The target was the molecular chaperone DnaJ from a member of the Lachnospiraceae, or possibly one domain of it; DnaJ proteins are best known as partners of the Hsp70 chaperones. The structures and binding effects described here were all computed from models, and none was measured.

The binder was a nanobody, a single antibody domain that reaches its target mainly through three loops, CDR1, CDR2 and CDR3. The site it had to recognise is chemically mixed. Acidic side chains (Glu19, Asp27, Asp30) lie on the target's helices, along with the basic Arg41 and the greasy or aromatic Tyr22, Phe26 and Met37. Nearby strands add Phe13, Lys14, Lys15, Pro16 and Val53. A binder for such a surface has to bring opposite charge to each charged group and still cover the nonpolar ground between them. A side chain that suits one part of the site may be quite wrong a few residues away. Residues are numbered sequentially along each chain, so nanobody positions may differ from those in standard antibody schemes.

Target sequence: MGKCFWCEGTGKFKKPRDEKKYSELFDRYDAPGTLTMGECRKRALKEVGYDLVKCEHCNGTGIQKD

Starting nanobody: QVQLQESGGGLVQPGGSLRLSCAASGSTSNIQRMGWYRQAPGKQREQVATISIDGSPYYADSVKGRFTISRDNAKNTVYLQMNSLKPEDTAVYYCNARIRLRYGFFDQSWGQGTQVTVSS

A model of the two together, with the target as the first chain:
């Protein structure tokens, strides 16, 4: 069993505080096609801020089968 | 679930033109960006052109000035007008939709691909 892909083993993931602004920033970063989707998310989250929530994909364990 | 249907591919001589269409159906309200990628034999898939929901386009350097992407928001359809085609534009062209999910995650949907062949 490996680390949960969504939360990278932490059992939590980052929820943007402003979903609309996050989406606009993500799109702006993604548009040139030079960044990975993970990097686009990282940059957009840094700008808008986030809260930590329990990762629903692993139910907070941080462990994912496969 | 978003489904994408491409059309408009074919065989054309160098210098010719083709227009590709991609219609999105299903749960289309969260689509944030649609576009075209292509893959030639032995090469990695590369971005050709994308367009955001607000109509802002982006183009790969290799197609700027020759290709134009546009979007009909009412029909959830994007178009790629390809002019001044060259043999190096030969590839399978794939439509892509980037879909916003909860908490700022995203998903992608891909079309089946349409062959574009530019040859004498």
């Amino acid at each position: 069993m490996g680390k949960c892909f969504w939360c990278e083993g932490t059992g939590k993931f980052k929820k943007p505080r402003d979903e609309k602004k996050y989406s606009e920033l993500f799109d702006r970063y993604d548009a040139p096609g030079t960044l990975t989707m993970g990097e686009c998310r990282k940059r957009a989250l840094k700008e808008v801020g986030y809260d930590l929530v329990k990762c629903e994909h692993c139910n907070g364990t941080g462990i994912q089968k496969d | 679930q978003v489904q994408l249907q491409e059309s408009g591919g074919g065989l054309v001589q160098p210098g010719g033109s083709l227009r590709l269409s991609c219609a999105a159906s299903g749960s289309t309200s969260n689509i944030q960006r649609m576009g075209w990628y292509r893959q030639a034999p032995g090469k990695q898939r590369e971005q050709v052109a994308t367009i955001s929901i607000d109509g802002s386009p982006y183009y790969a350097d290799s197609v700027k000035g020759r290709f134009t992407i546009s979007r009909d928001n009412a029909k959830n359809t994007v178009y790629l007008q390809m002019n001044s085609l060259k043999p190096e534009d030969t590839a399978v062209y794939y439509c892509n939709a980037r879909i916003r999910l909860r908490y700022g995650f995203f998903d992608q949907s891909w079309g089946q691909g349409t062959q574009v062949t530019v040859s004498s």

The first trial was Arg98His, near the beginning of CDR3. The model did not place the starting design dependably on the target, so no contacts can be assigned to the old arginine. As a result of Arg98His, predicted affinity toward the target was gained, and by a large margin; His98 entered the working design. In the new model His98 hydrogen-bonded to the target's Asp30 and lay against Met37. A plausible reason is that histidine, polar and aromatic at once, can serve an acidic neighbour and a nonpolar one together, although without a reliable starting pose the comparison is incomplete.

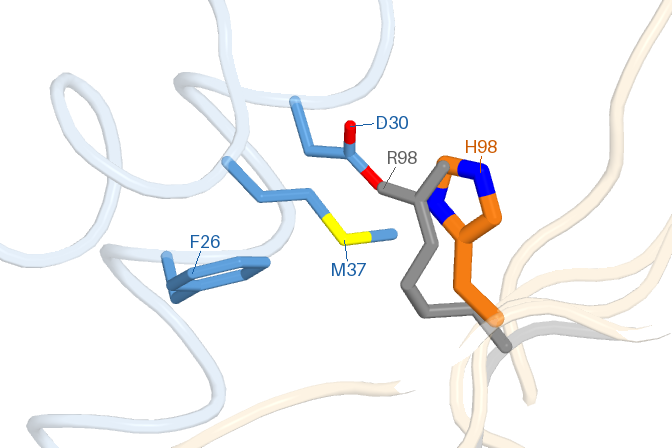
The Arg98His substitution, with the old side chain in gray, the new one in orange and the target's Phe26, Asp30 and Met37 in blue. Only one of the repeated predictions is pictured each time, with dashes for its possible hydrogen bonds; the description keeps to bonds found in a majority of the models.

The second trial kept His98 and tested Arg33Leu in CDR1. Arg33 formed a salt bridge with the target's Asp27 and rested against Ala31. Arg33Leu: a much worse binder, by prediction, and the working design kept its arginine. The variant was not placed with any certainty, so leucine's own contacts cannot be read. The likely reason is the loss of positive charge opposite Asp27, since leucine is nonpolar and cannot replace a salt bridge.

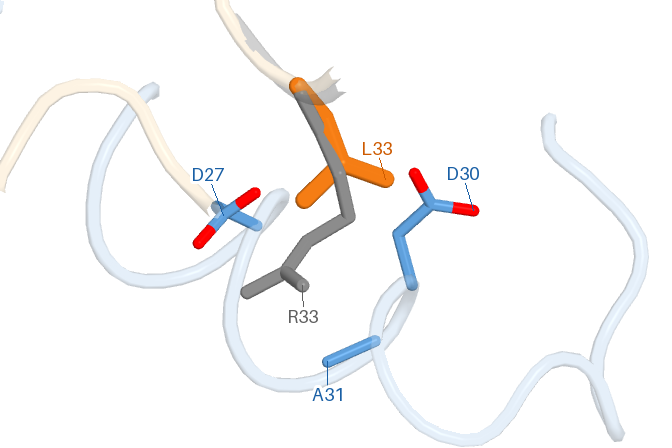
Arg33Leu laid onto the earlier design's pose, near the target's Asp27, Asp30 and Ala31.

The third trial moved to the far end of CDR3 with Phe106Asp. Phe106 covered the target's Phe26 and Met37, a nonpolar part of the helical surface. What Phe106Asp did, basically, was reduce predicted binding, and severely; Phe106 stayed. The model gave no dependable position for the variant, so there were no new contacts to compare. Putting a small, charged side chain where an aromatic ring had met nonpolar neighbours probably explains the loss.

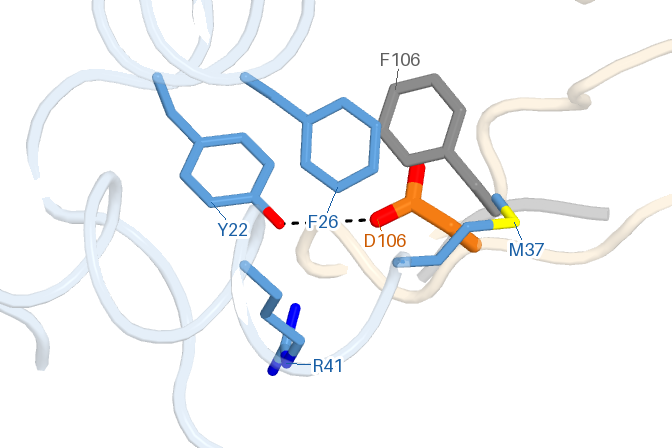
The Phe106Asp substitution, shown with the target's Tyr22, Phe26, Met37 and Arg41.

The fourth trial was Gly104Asp, in the middle of CDR3. Glycine has no side chain to offer, but the backbone of Gly104 hydrogen-bonded to the target's Tyr22 and Arg41. As a result of Gly104Asp, affinity toward the target was predicted to be gained, a plain improvement, and Asp104 joined His98 in the working design. The backbone bonds to Tyr22 and Arg41 remained, and Asp104 added a salt bridge with Arg41, a backbone-to-backbone hydrogen bond with Lys14, and contacts with Lys14, Pro16, Tyr22 and Leu45. Elsewhere, the binder's Arg100 now paired with Glu19 and touched Tyr22, while Gln32 lost its contact with Asp27. The new negative charge beside a basic part of the target is the likeliest source of the gain.

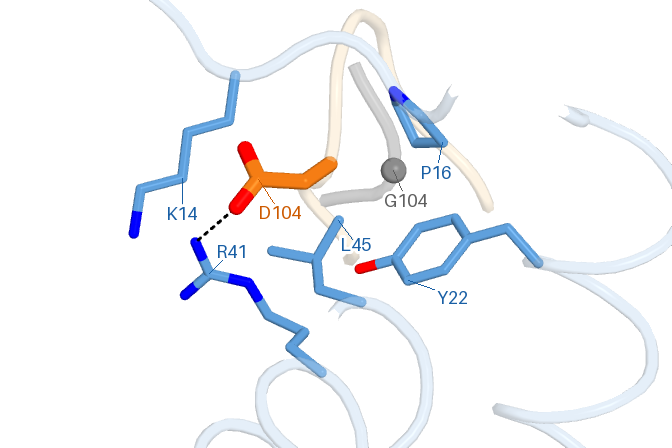
The Gly104Asp substitution, shown with the target's Lys14, Pro16, Tyr22, Arg41 and Leu45.

The fifth trial returned to Arg33Leu, this time with Asp104 present. Arg33 again held its salt bridge to Asp27 and its contact with Ala31. Arg33Leu: once more a far worse binder in the predictions, and the substitution was not kept. This time the variant's contacts could be read. Leu33 touched the target's Asp30 and Ala31 but had no link to Asp27. Nearby, the binder's Thr50 gained a hydrogen bond to the backbone of Ala31 while Gln47 lost its own. Leucine still filled space here, so the missing charge remains the best explanation.

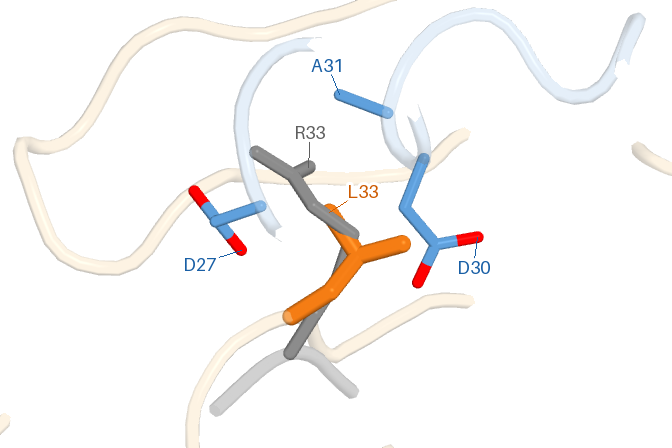
The Arg33Leu substitution in the design carrying Asp104, shown with the target's Asp27, Asp30 and Ala31.

The sixth trial was Arg100Gln in CDR3. Arg100 made a salt bridge with the target's Glu19, a hydrogen bond to Ser23 and a contact with Tyr22. What Arg100Gln did, basically, was reduce binding, by a wide margin in the model, and Arg100 was retained. The variant's pose was too uncertain to show what Gln100 touched. Glutamine is polar but uncharged, so it could still hydrogen-bond but could not form a salt bridge with Glu19, which may account for the loss.

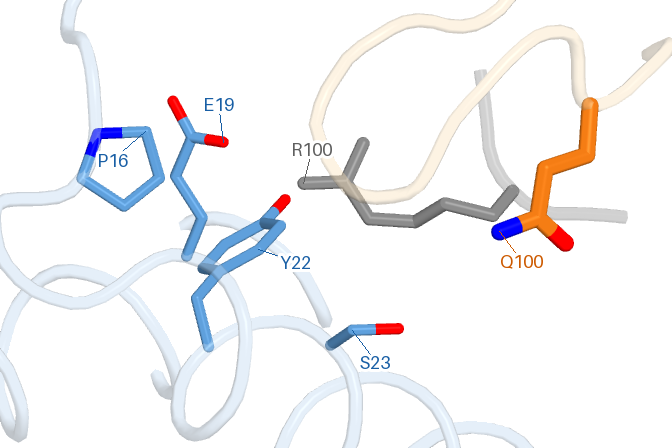
The Arg100Gln substitution, shown with the target's Pro16, Glu19, Tyr22 and Ser23.

The seventh trial was Phe106Leu, a milder change than the earlier aspartate because it kept the position nonpolar. Phe106 now touched the target's Tyr22 as well as Phe26 and Met37. As a result of Phe106Leu, predicted affinity toward the target was lost, again heavily, and the phenylalanine stayed. Leu106 kept contact with Phe26 and Met37 but not with Tyr22, and the backbone of the binder's Asp104 lost its hydrogen bond to Arg41. Being nonpolar was evidently not enough in the model; the smaller side chain, with no aromatic ring, probably covered this surface less well.

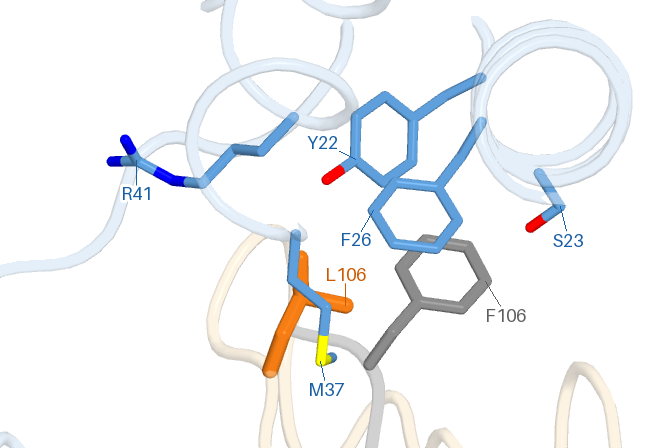
The Phe106Leu substitution, shown with the target's Tyr22, Ser23, Phe26, Met37 and Arg41.

The eighth trial was Tyr103Gly, beside Asp104 in CDR3. Tyr103 lay against the target's Phe13 and Val53, a nonpolar patch on the strands. Tyr103Gly: a far worse binder, as modelled, and Tyr103 remained in the working design. No reliable pose emerged for the variant. Glycine removes the whole side chain, and with it any means of covering Phe13 and Val53, which is the simplest reading of the result.

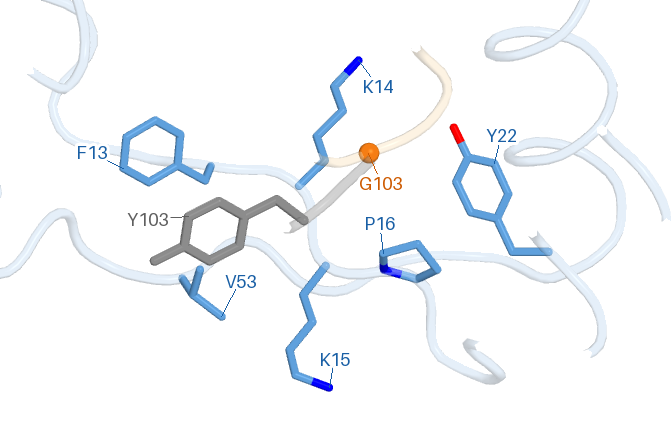
Tyr103Gly laid onto the earlier design's pose, near the target's Phe13, Lys14, Lys15, Pro16, Tyr22 and Val53.

The ninth trial was Phe106Trp, exchanging one aromatic side chain for a larger one. Phe106 touched Tyr22, Phe26 and Met37 on the target. What Phe106Trp did, basically, was boost predicted binding, a plain gain, and Trp106 was carried forward with His98 and Asp104. Trp106 hydrogen-bonded to Tyr22 and lay against Tyr22, Ser23 and Phe26, giving up the contact with Met37. In the other loops, the binder's Gln32 touched Asp27 and Ser52 hydrogen-bonded to it. Tryptophan keeps the aromatic character of phenylalanine while adding size and a polar group, a combination that probably suits this mixed patch.

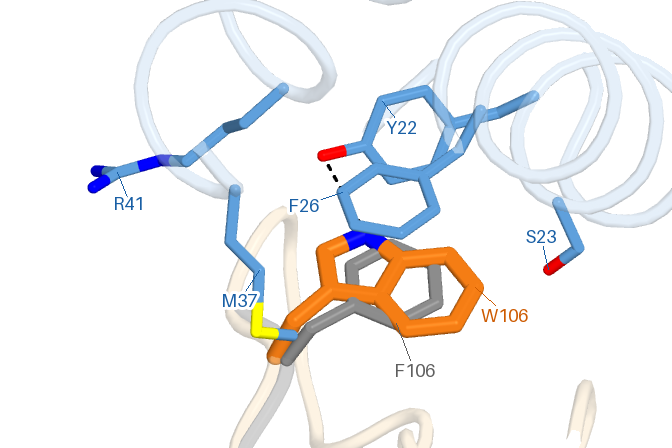
The Phe106Trp substitution, shown with the target's Tyr22, Ser23, Phe26, Met37 and Arg41.

The tenth trial was Asp104Gly, restoring the original residue now that Trp106 was in place. Asp104 held the salt bridge with Arg41, backbone hydrogen bonds to Lys14 and Tyr22, and contacts with Lys14, Pro16, Tyr22 and Leu45. As a result of Asp104Gly, affinity toward the target was lost by a large predicted margin, and Asp104 stayed. Gly104 kept only backbone hydrogen bonds, to Tyr22 and Arg41. The disturbance spread: Arg100 lost its contacts with Tyr22 and Ser23, and Trp106 lost its hydrogen bond to Tyr22, while the binder's Leu101 and Phe105 moved against the target's Trp6 and Tyr103 against Lys15. Loss of the negative charge facing Arg41 probably lay behind much of this.

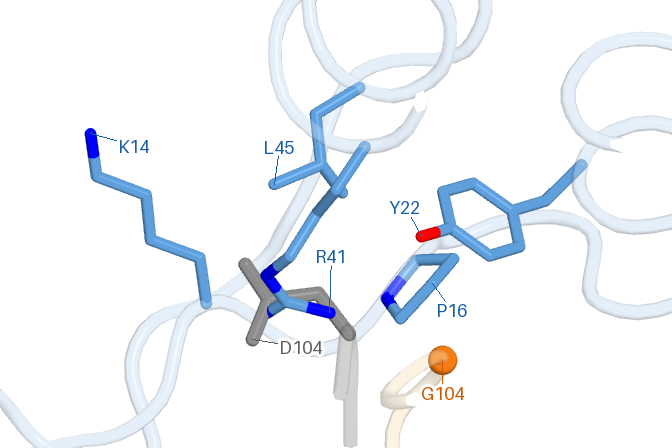
The Asp104Gly substitution, shown with the target's Lys14, Pro16, Tyr22, Arg41 and Leu45.

The eleventh trial put a large aromatic at the same place, Asp104Phe. The residue replaced was the same aspartate, with its salt bridge to Arg41 and its contacts around Lys14, Pro16, Tyr22 and Leu45. Asp104Phe: a far worse binder, according to the model, and it was set aside. The variant had no trustworthy placement, so its contacts are unknown. Phenylalanine offers bulk but no charge, and bulk alone apparently could not make up for the lost partner of Arg41.

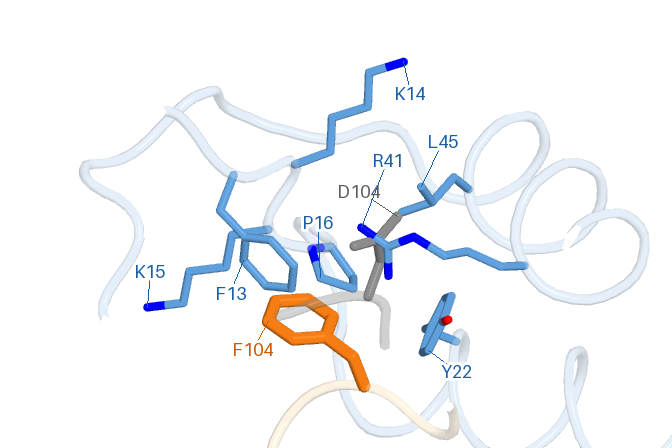
The Asp104Phe substitution, shown with the target's Phe13, Lys14, Lys15, Pro16, Tyr22, Arg41 and Leu45.

The twelfth trial turned to CDR2 with Tyr58Ile. Tyr58 lay against the target's Ala31 and Pro32. What Tyr58Ile did, basically, was reduce predicted binding, plainly though not drastically, and Tyr58 was kept. Ile58 still touched Ala31 but no longer reached Pro32. The binder's Gln32 and Ser52 also lost their contacts with Asp27. Isoleucine is nonpolar but smaller than tyrosine and not aromatic, so poorer cover of this small patch is a reasonable explanation.

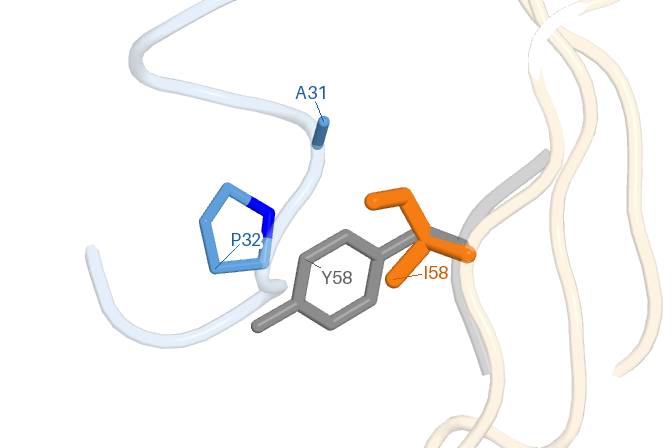
The Tyr58Ile substitution, shown with the target's Ala31 and Pro32.

The thirteenth trial was Trp106Glu. Trp106 made its hydrogen bond to Tyr22 and covered Tyr22, Ser23 and Phe26. As a result of Trp106Glu, affinity toward the target was lost, and the predicted drop was large; Trp106 stayed. The model could not settle on a pose for the variant. Glutamate is longer than the aspartate tried here before, yet it shares the same likely fault: a negative charge in place of an aromatic surface.

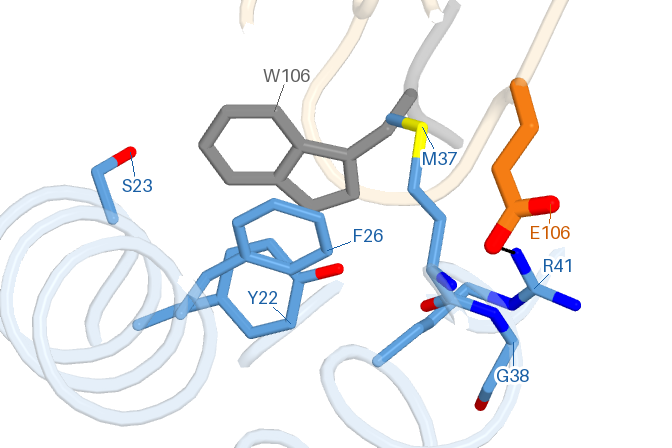
The Trp106Glu substitution, shown with the target's Tyr22, Ser23, Phe26, Met37, Gly38 and Arg41.

The fourteenth trial was Tyr103Arg. Tyr103 still rested on the target's Phe13 and Val53. Tyr103Arg: a much worse binder, by the model's estimate, and the tyrosine was retained. No dependable contacts could be assigned to Arg103. Unlike glycine, arginine is large, so size alone does not seem to satisfy this position. Its positive charge is a poor match for Phe13 and Val53, and the target's Lys14 and Lys15 are close by in sequence.

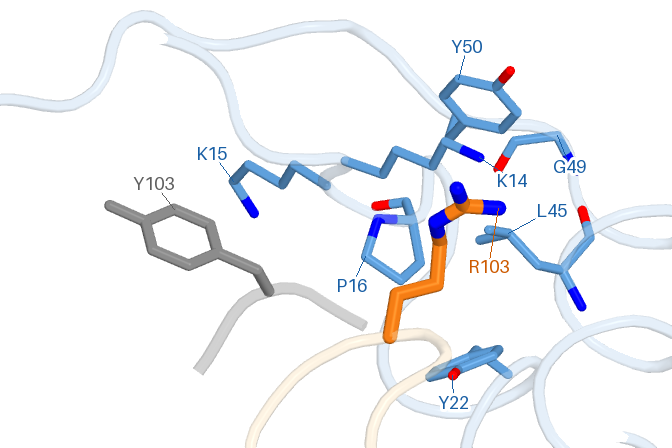
Tyr103Arg laid onto the earlier design's pose, near the target's Lys14, Lys15, Pro16, Tyr22, Leu45, Gly49 and Tyr50.

The fifteenth trial was Asp104Trp, which replaced the aspartate and its salt bridge to Arg41 with the largest of the aromatic side chains. What Asp104Trp did, basically, was reduce binding, with a large loss predicted, and Asp104 remained. Again the variant's position was unresolved. Tryptophan had suited position 106, but here, like phenylalanine, it brought no negative charge for Arg41, which is the probable reason it fell short.

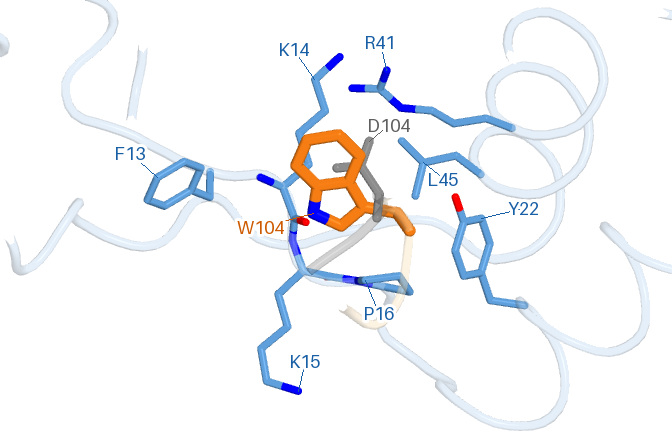
Asp104Trp laid onto the earlier design's pose, near the target's Phe13, Lys14, Lys15, Pro16, Tyr22, Arg41 and Leu45.

The sixteenth trial was Arg33Asn, a polar alternative at the CDR1 position. Arg33 had its salt bridge with Asp27 and its contact with Ala31. As a result of Arg33Asn, predicted affinity toward the target was lost, plainly but less severely than with leucine, and Arg33 was kept. Asn33 touched Asp27, hydrogen-bonded to its backbone and also hydrogen-bonded to Asp30. The binder's Gln47 and Thr50 gained hydrogen bonds to the backbones of Gly33 and Ala31, while Gln32 and Ser52 lost their contacts with Asp27. Asparagine's polarity may have saved part of the interaction, but without a positive charge it could not restore the salt bridge.

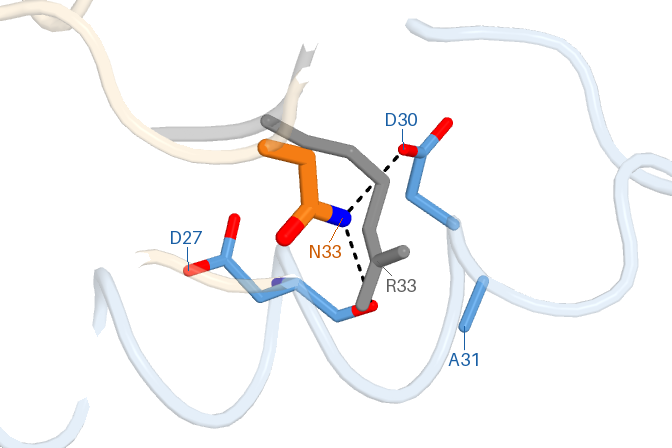
The Arg33Asn substitution, shown with the target's Asp27, Asp30 and Ala31.

The best design overall was the one carrying Arg98His, Gly104Asp and Phe106Trp together. It was predicted to bind far better than the starting nanobody, with a confidently modelled interface.

Final nanobody: QVQLQESGGGLVQPGGSLRLSCAASGSTSNIQRMGWYRQAPGKQREQVATISIDGSPYYADSVKGRFTISRDNAKNTVYLQMNSLKPEDTAVYYCNAHIRLRYDFWDQSWGQGTQVTVSS

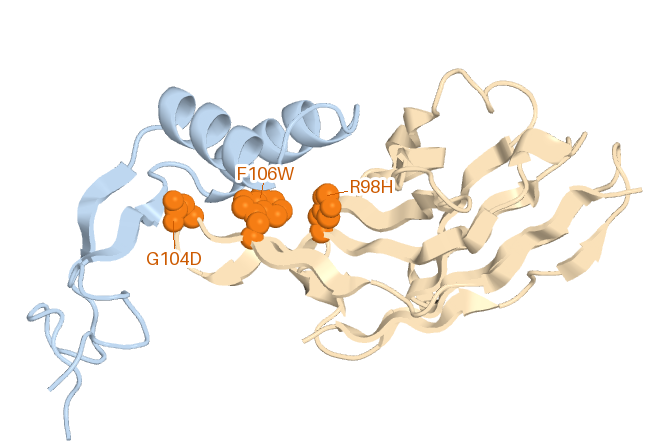
The whole final complex, with the target in pale blue, the binder in pale orange and the side chains that differ from the start as orange spheres.

For this target, the predictions favor a binder that matches charge at the edges of the site and covers the nonpolar ground between with aromatic rings. CDR3 carries most of the interface. Position 104 wants a negative charge for the target's Arg41; glycine, phenylalanine and tryptophan all fell well short of aspartate. Position 106 wants an aromatic side chain over Tyr22 and Phe26, with tryptophan favored over phenylalanine; leucine and both acidic residues should be avoided. Position 103 wants tyrosine against Phe13 and Val53, and neither glycine nor arginine served.

Positive charge is favored at positions 33 and 100, facing Asp27 and Glu19. Leucine at 33 was much worse and asparagine a partial substitute at best, while at 100 only glutamine was tried. Histidine at 98 suits Asp30 and Met37, though arginine is the only other residue tested there. In CDR2, tyrosine at 58 is favored over isoleucine beside Ala31 and Pro32. Other modelled contacts, such as Arg102 with Glu56 and Phe105 with Phe13 and Arg41, were never tested by substitution, so their importance remains open.